# A nanobody on the sheet of a MoaD/ThiS family protein

The surface this nanobody covered in the starting model was a patch of β-sheet, rich in hydrophobic side chains and bordered by loops. It belonged to our target, a MoaD/ThiS family protein from the TACK group of archaea. Everything you will see, structures and effects on binding alike, is a plausible guess from computation, and none of it was measured.

The target: MEGGGLRVKVVLASIYREAAGVKELDLNLPEGATLRDLLLKLAELYGGPFTRLMAEDGSISRDALLFVNGMSLRDASSKLKEGDFVFIASENVEAEASFIKNK

The starting nanobody: QVQLQESGGGLVQAGGSLRLSCTASGRTSRITGMGWFRQAPGKEREFVATVEWSGGSTDYADSVKGRFTISRDNAKNTVYLQMNSLKPEDTAVYYCAAAISFRGVPVRLYYYWGQGTQVTVSS

Co-folded model of the target and the binder:
Amino acid sequence: MEGGGLRVKVVLASIYREAAGVKELDLNLPEGATLRDLLLKLAELYGGPFTRLMAEDGSISRDALLFVNGMSLRDASSKLKEGDFVFIASENVEAEASFIKNK
Amino acid sequence: QVQLQESGGGLVQAGGSLRLSCTASGRTSRITGMGWFRQAPGKEREFVATVEWSGGSTDYADSVKGRFTISRDNAKNTVYLQMNSLKPEDTAVYYCAAAISFRGVPVRLYYYWGQGTQVTVSS
Repeated sequence: MEGGGLRVKVVLASIYREAAGVKELDLNLPEGATLRDLLLKLAELYGGPFTRLMAEDGSISRDALLFVNGMSLRDASSKLKEGDFVFIASENVEAEASFIKNK
Repeated sequence: QVQLQESGGGLVQAGGSLRLSCTASGRTSRITGMGWFRQAPGKEREFVATVEWSGGSTDYADSVKGRFTISRDNAKNTVYLQMNSLKPEDTAVYYCAAAISFRGVPVRLYYYWGQGTQVTVSS
């Protein structure tokens, strides 16, 4: 693998962790791969809620939280880079907010 | 549910200073820290500085260490970015971001974002 390919670490929570049966995985993707390519790969591997993460028009579900390197990201055409950390969870911020107090 | 409002951007000559501020309002109890990112035309958004609510720990991008200082006012859910010795390379839209935490996730997750404030440094 001379000058192509990239590796990303995917960390899953909520319904995505349950559906995949793993907390995290490493994926090899073609050089130039985008967030769309990653999400399609996950849907292919695991099905279930991953198939609803992204609509046919490329928009990302409002119920999904996606972060690349700690920054929330909703543009499916965004390019990924070698070593990127991708976190995927379902939107359940209300439950956490109701129990978290800022001191 | 959380709104972030930046201010303080503008045009400044190289070597000058600017101070950005950002205030969080709404359901701020889940915020664990706040910080600044920036994006220049044609470039990716990049980290600039952050401060944790717990303990006050700060972190900076290498490109701004020694020139920029982040600080906070916990009583007002406000952070400031003091930018000194500005260079043309600092020209960008600066975004305030607020982090939340999830159990079992060891990294800071910047979920809430401001609309950005333009900083332009002329030579």

Numbering runs sequentially along each chain, without an antibody scheme.

At the outset, the binder's CDR3 laid F102, V105, L109 and Y111 over the patch formed by target L65, F67 and F87, while the backbone of Y110 hydrogen-bonded to target G70 and S72. From the framework, F37, R45 and W113 gathered around target M71, and E44 formed a salt bridge with target K81.

At each step, a script mutated the best binder so far, which I'll call the incumbent.

## Step 1: V105→A and Y110→R

With V105→A and Y110→R in CDR3, the predicted grip was far looser than before. The variant had no reliable placement, so I can show you only what was disturbed. V105 had rested on target F87, which alanine would struggle to reach. Y110 had bonded through its backbone, so any harm from arginine was probably indirect.

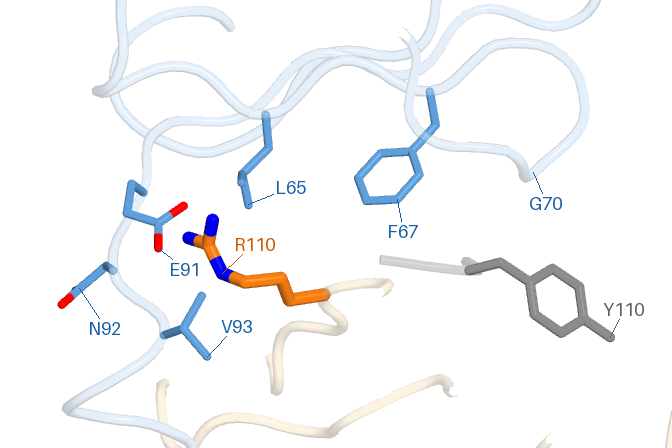
Y110→R, laid onto the earlier pose near target F67, G70 and E91, with the old side chain gray, the new one orange and the target blue. Here and below, any dashes link polar atoms that lie close in one sampled model; some don't hold up in repeat predictions, and the text doesn't count them.

## Step 2: V107→M and L109→W

With V107→M and L109→W, the binder was predicted to grip far worse, and the model could not settle on a pose. V107 had made no lasting contact, but L109 had sat against target F67 and F87. Tryptophan may have been too bulky there, though we cannot separate the two mutations.

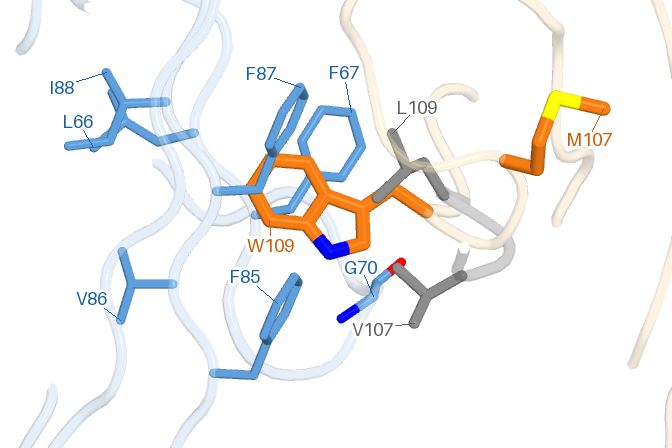
L109→W and V107→M, laid onto the earlier pose near target F67, F85 and F87.

## Step 3: L109→N and Y110→D

The L109→N, Y110→D variant was expected to bind much less tightly than the incumbent. Again, no trustworthy complex emerged. Asparagine is close to leucine in size, but its polar amide would be a poor partner for the target's phenylalanines, and aspartate added a charge beside the backbone pairing.

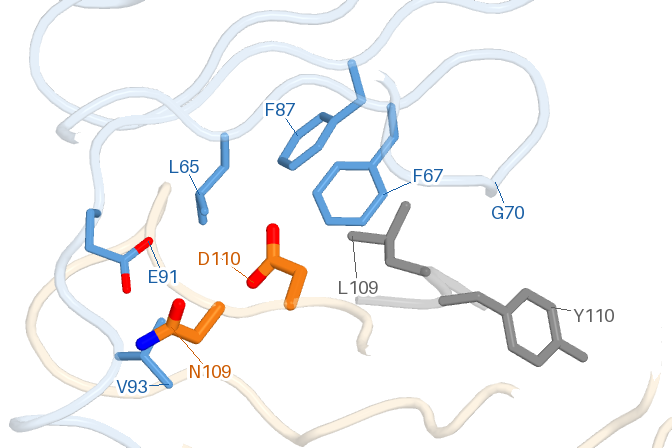
Y110→D and L109→N, laid onto the earlier pose near target F67, G70 and F87.

## Step 4: R27→F, F102→G and Y110→E

For R27→F, F102→G and Y110→E together, the modelled interface bound far worse. Its geometry was left uncertain. R27, in CDR1, had only grazed target E94 and A97, whereas F102 had covered target L65 and F87. Losing that ring is a plausible cause, but Y110 changed too.

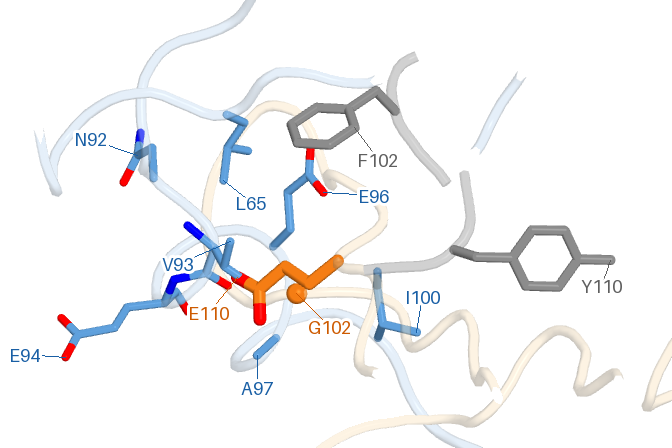
F102→G and Y110→E, laid onto the earlier pose near target L65, V93 and E94.

## Step 5: V105→I and R108→P

As far as predicted binding went, V105→I with R108→P was neutral. Isoleucine leaned on target F87 as valine had, and proline brushed target G70 as arginine had. With the contacts unchanged, the starting design remained the incumbent.

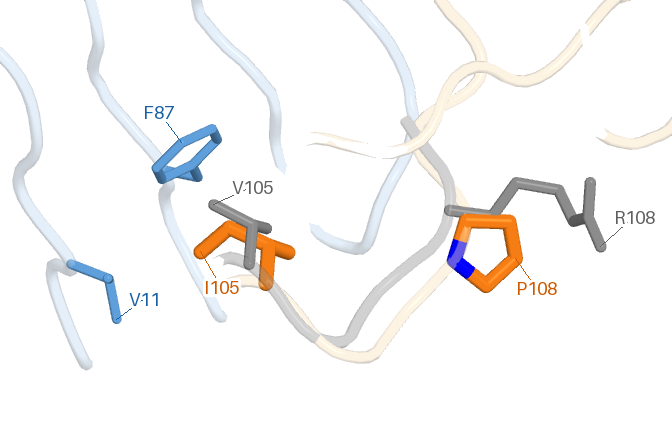
V105→I and R108→P, with target V11 and F87.

## Step 6: R103→P and R108→P

The R103→P, R108→P variant's computed grip was tighter, and it became the incumbent. Neither proline made a new contact, but the pose moved. Binder F102 reached target V93, and V105 and P106 met target F85, while the salt bridge to target K81 and the bonds from Y110 to target S72 were lost.

Proline restricts the backbone, so the pair may have favored a useful loop shape. Step 5 suggests that R108→P was not enough, but R103→P was never tried alone.

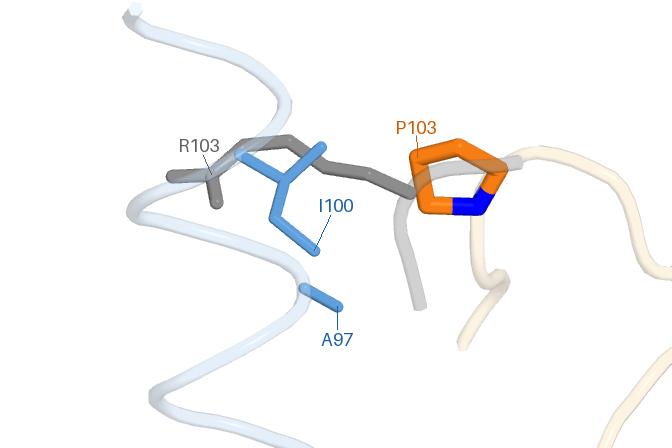
R103→P, with target A97 and I100.

## Step 7: I100→K, L109→V and Y111→W

With these three CDR3 mutations, the modelled binder gripped far worse. Notice how attractive the local contacts looked. K100 gained a salt bridge to target E96, V109 still touched target F67 and F87, and W111 lay on target L65 and F67, where tyrosine had met L65 and E94. But the pose shifted and binder F102 lost target A13 and V93, which may have outweighed the gains.

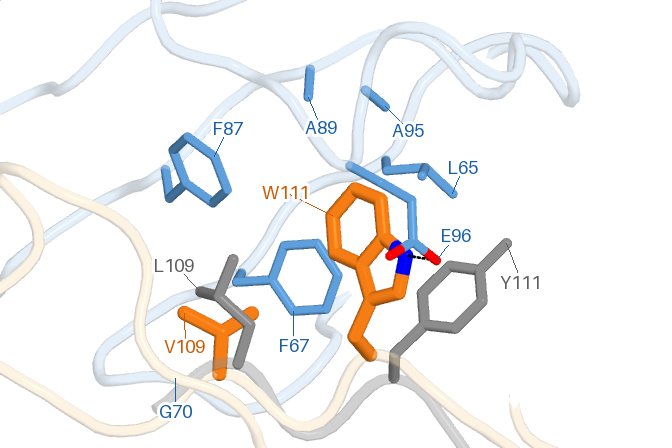
Y111→W and L109→V, with target L65, F67 and F87.

## Step 8: S101→P and Y111→K

The S101→P, Y111→K variant was predicted to bind less tightly than the incumbent. Position 101 stayed off the target, while K111 lay across target L65 and F67 and formed a salt bridge with E91. The binder also moved, surrendering the packing on target V93 and F85 gained in step 6. That loss offers a possible explanation.

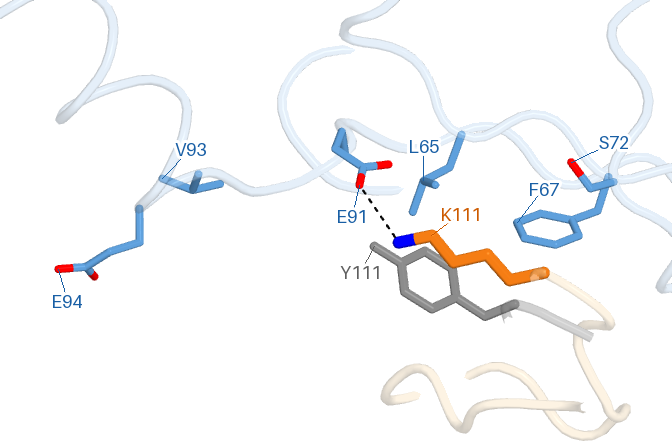
Y111→K, with target L65, F67 and E91.

## Step 9: T32→S and Y111→K

For T32→S with Y111→K, the computed interface bound better, and both mutations were carried forward. Position 32, in CDR1, had no steady contact before or after. K111 kept tyrosine's packing on target L65 and E94, added F67, formed salt bridges with E91 and E94, and hydrogen-bonded to the E91 backbone.

Lysine seems suited to this border, with its hydrocarbon stem over the sheet and its charged tip among glutamates. Yet step 8 carried the same lysine, so its company evidently mattered.

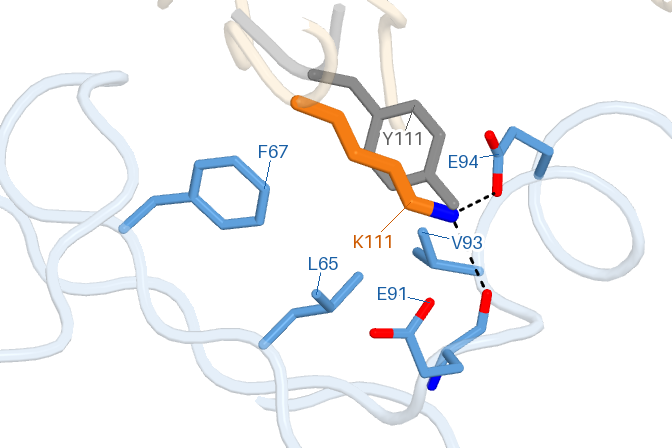
Y111→K, with target L65, F67, E91 and E94.

## Step 10: S54→Q and L109→M

For predicted binding, S54→Q with L109→M was detrimental. Position 54, in CDR2, remained clear of the target. Methionine kept leucine's partners and also reached target G70 and F85. As the pose shifted, binder F102 traded target A13 and E96 for L65 and F67, and the salt bridge to target K81 returned. These mixed changes do not readily explain the result.

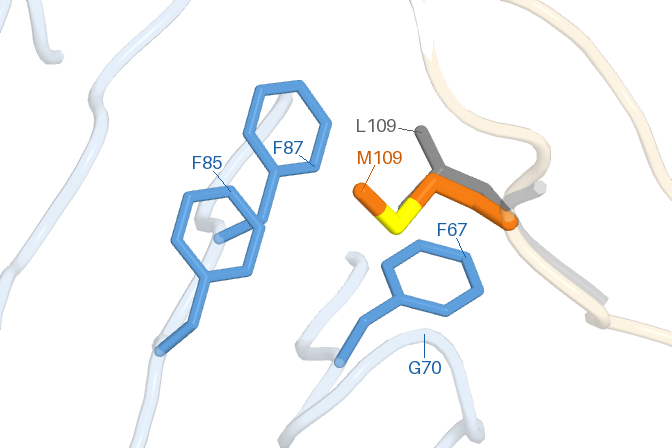
L109→M, with target F67, G70, F85 and F87.

## Step 11: S54→G, V107→Y and Y110→H

This triple variant's modelled grip was looser than the incumbent's. G54 stayed away from the target, Y107 settled onto target N69, G70 and F85, which valine had only skimmed, and H110 kept the backbone pairing while adding hydrogen bonds to target G70 and S72. Here the contacts fail to account for the outcome.

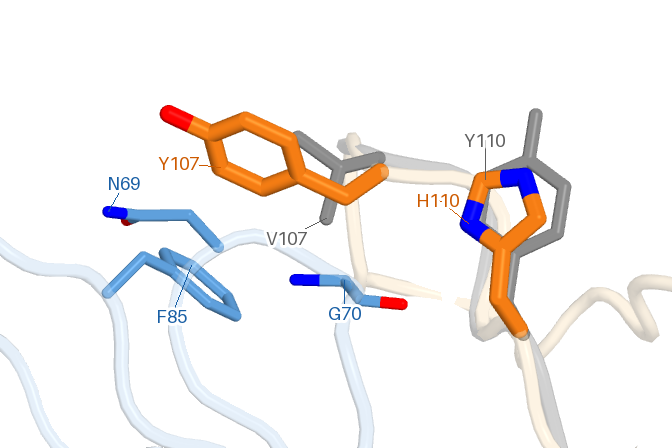
Y110→H and V107→Y, with target N69, G70 and F85.

## Step 12: P108→N, L109→F and K111→Y

With P108→N, L109→F and K111→Y, the binder was expected to grip far worse. No dependable pose was found. The mutations removed a backbone restraint, put a larger ring against the target's phenylalanines, and took away the charge that had paired with target E91 and E94. Any of these could have contributed.

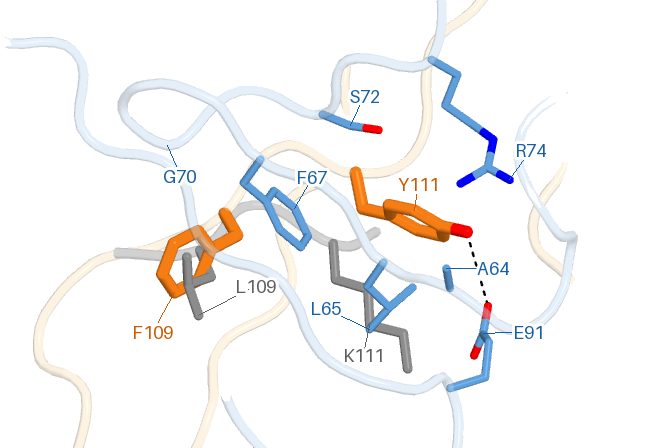
K111→Y and L109→F, with target L65, F67 and E91.

## Step 13: S101→T, P106→L and P108→I

The variant with S101→T, P106→L and P108→I was predicted to bind much less tightly. T101 lost a glancing touch on target A97, L106 left target F85, and I108 still only brushed target G70. In the shifted pose, binder V107 picked up F85, but R30 and I100 let go of target E94. Replacing two prolines at once may have reshaped the loop.

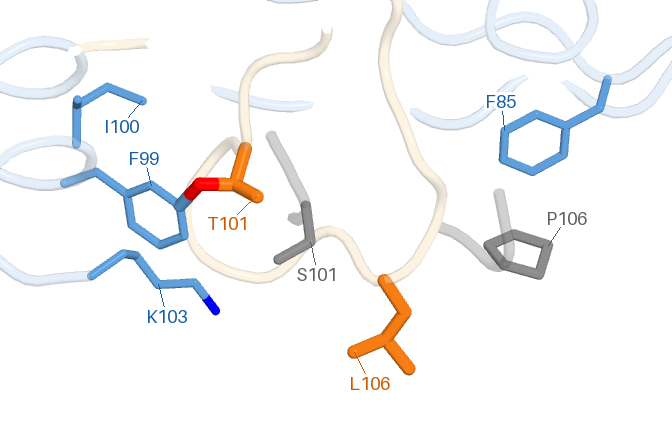
S101→T and P106→L, with target F85, F99 and I100.

## Step 14: I100→F and L109→K

For I100→F with L109→K, the predicted interface bound far worse. The model offered no convincing arrangement. Binder I100 had been resting on target E94, and L109 on target F67 and F87. I suspect that a charge between those rings was costly, although the phenylalanine could share the blame.

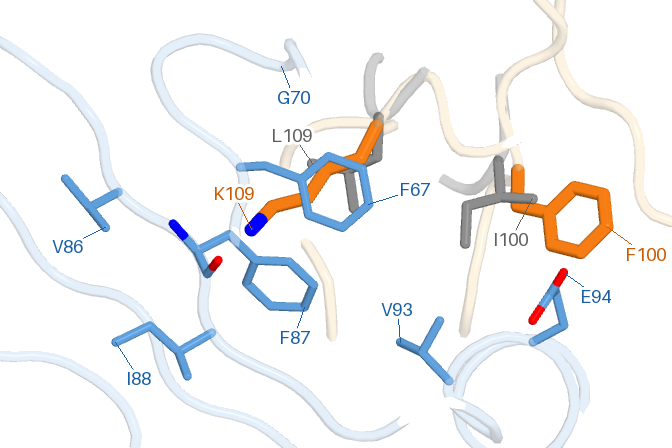
L109→K and I100→F, laid onto the earlier pose near target F67, F87 and E94.

## Step 15: S101→P, P106→T and V107→W

In terms of computed binding, S101→P, P106→T and V107→W were beneficial, and all three entered the incumbent. P101 and T106 made no lasting contact, but W107 spread over target F85 and F87, where valine had barely reached the surface. The pose adjusted, bringing binder E44 back to target K81 and F102 onto target L65, while R30 and I100 left target E94.

A broad indole is a natural match for neighboring aromatic rings, though this step did not isolate its contribution.

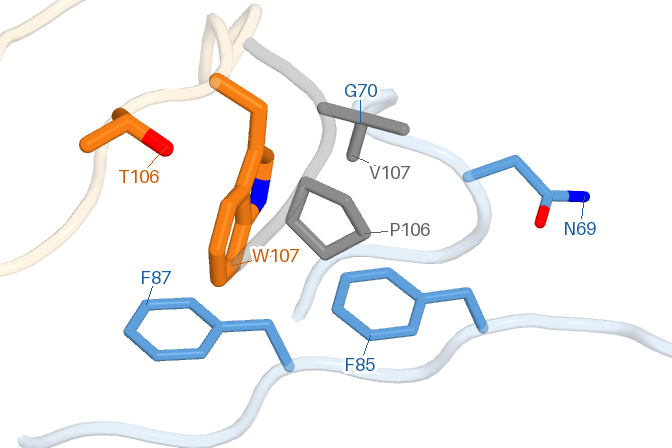
V107→W and P106→T, with target N69, G70, F85 and F87.

## Step 16: P103→I, W107→I and K111→Y

This variant's predicted grip was far looser. I103 gained a contact with target I100, but I107 touched target N69 and F85 without reaching F87. Y111 still covered target L65 and F67, without the salt bridge to E91, and in the altered pose binder E44 lost target K81. Less aromatic packing and the broken charge pairs may both have hurt.

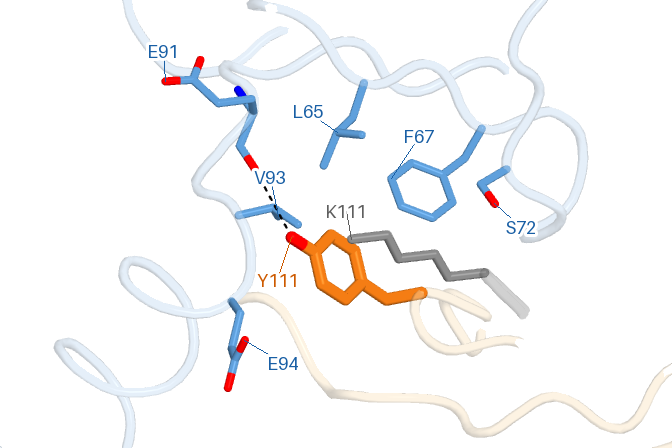
K111→Y, with target L65, F67, E91 and V93.

## Step 17: P103→R and T106→P

With P103→R and T106→P, both returns to the starting residues, the modelled binder gripped worse. Neither position held a steady contact before or after, yet binder W107 lost target F87. I read this as the loop's shape influencing where the tryptophan could sit.

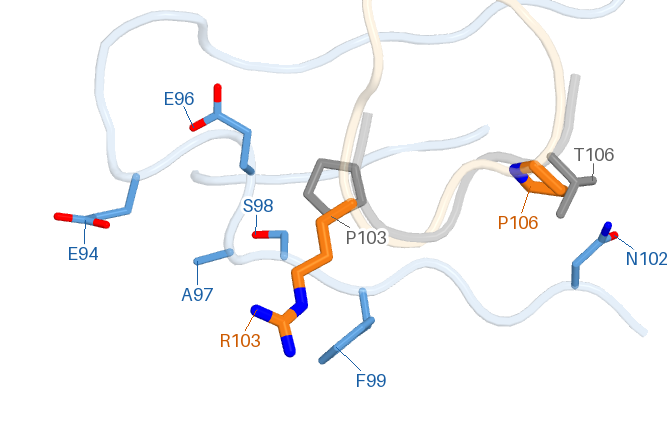
P103→R and T106→P, with target E94, E96, A97 and F99.

## Step 18: W107→T and K111→Y

The W107→T, K111→Y variant was expected to bind much less tightly than the incumbent. Threonine lost both target F85 and F87, and tyrosine kept target L65 and F67 but gave up the salt bridge to E91. The binder shifted and gained hydrogen bonds to target S72, which apparently could not compensate.

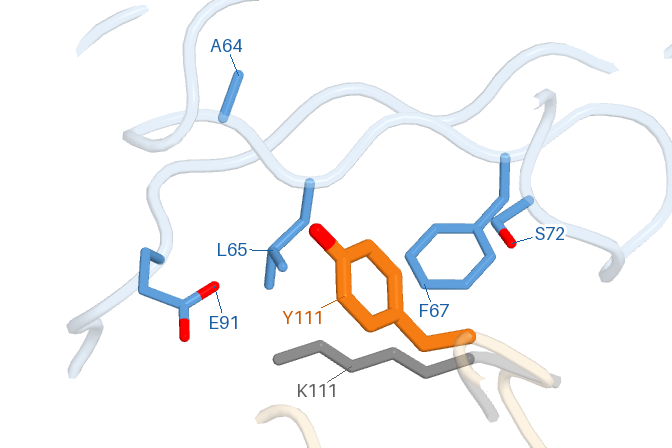
K111→Y, with target L65, F67, S72 and E91.

## Step 19: F102→Y and V105→T

For F102→Y with V105→T, the computed interface bound worse. Y102 retained target A13, L65, F87 and A89 and added a hydrogen bond to the backbone of S90, while T105 stayed on F87. The contacts show no loss to explain this. Perhaps bringing hydroxyls onto a hydrophobic surface cost more than the new bond repaid.

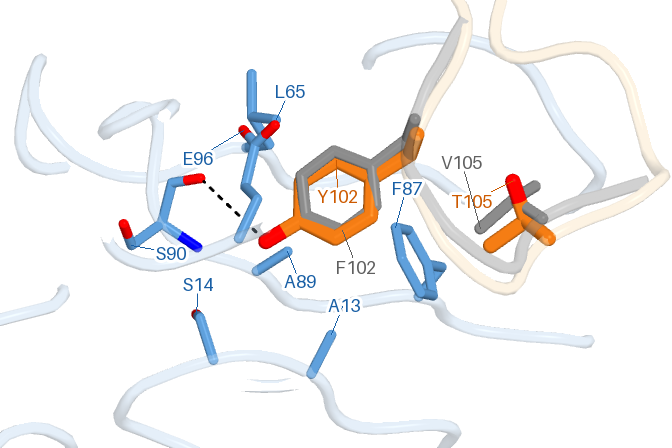
F102→Y and V105→T, with target A13, L65, F87 and S90.

## What this target wants from a binder

The best design came from step 15 and carried T32→S, S101→P, R103→P, P106→T, V107→W, R108→P and Y111→K. It had a confidently modelled interface and was predicted to bind far better than the start.

Its sequence: QVQLQESGGGLVQAGGSLRLSCTASGRTSRISGMGWFRQAPGKEREFVATVEWSGGSTDYADSVKGRFTISRDNAKNTVYLQMNSLKPEDTAVYYCAAAIPFPGVTWPLYKYWGQGTQVTVSS

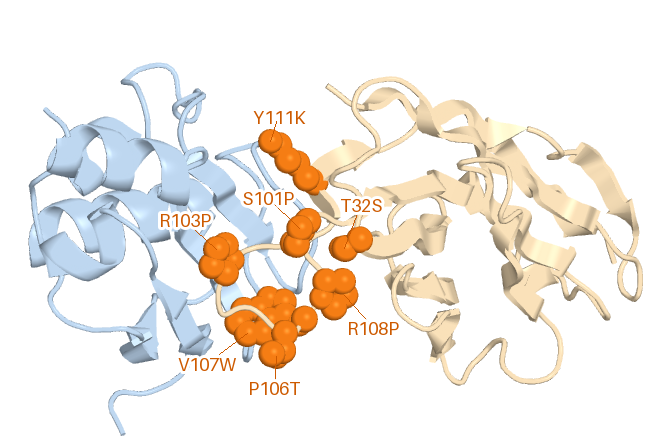
The whole final complex, with the target pale blue, the binder pale orange and the side chains that differ from the start as orange spheres.

Every step combined mutations, so take the advice on single positions as inference.

The predictions favored a hydrophobic CDR3 face over the target's sheet. That meant phenylalanine at binder position 102 against target A13, L65, F87 and A89, a small nonpolar residue at 105 against F87, and tryptophan at 107 across F85 and F87. At 109 they favored leucine against target F67 and F87, and every variant that replaced it fared worse.

Around that core, they favored lysine at binder position 111, reaching over target L65 and F67 to E91, and tyrosine at 110, with its backbone paired to target G70 and S72. Framework F37 and W113 held target M71, and E44 paired with target K81. Prolines at 101, 103 and 108 hardly touched the target and may have served to shape the loop.

The predictions disfavored variants that put polar groups on the hydrophobic patch, placed a charge at 110, shrank W107 or returned K111 to tyrosine. Extra contacts alone were a poor guide, since several variants gained them and were still predicted to bind worse.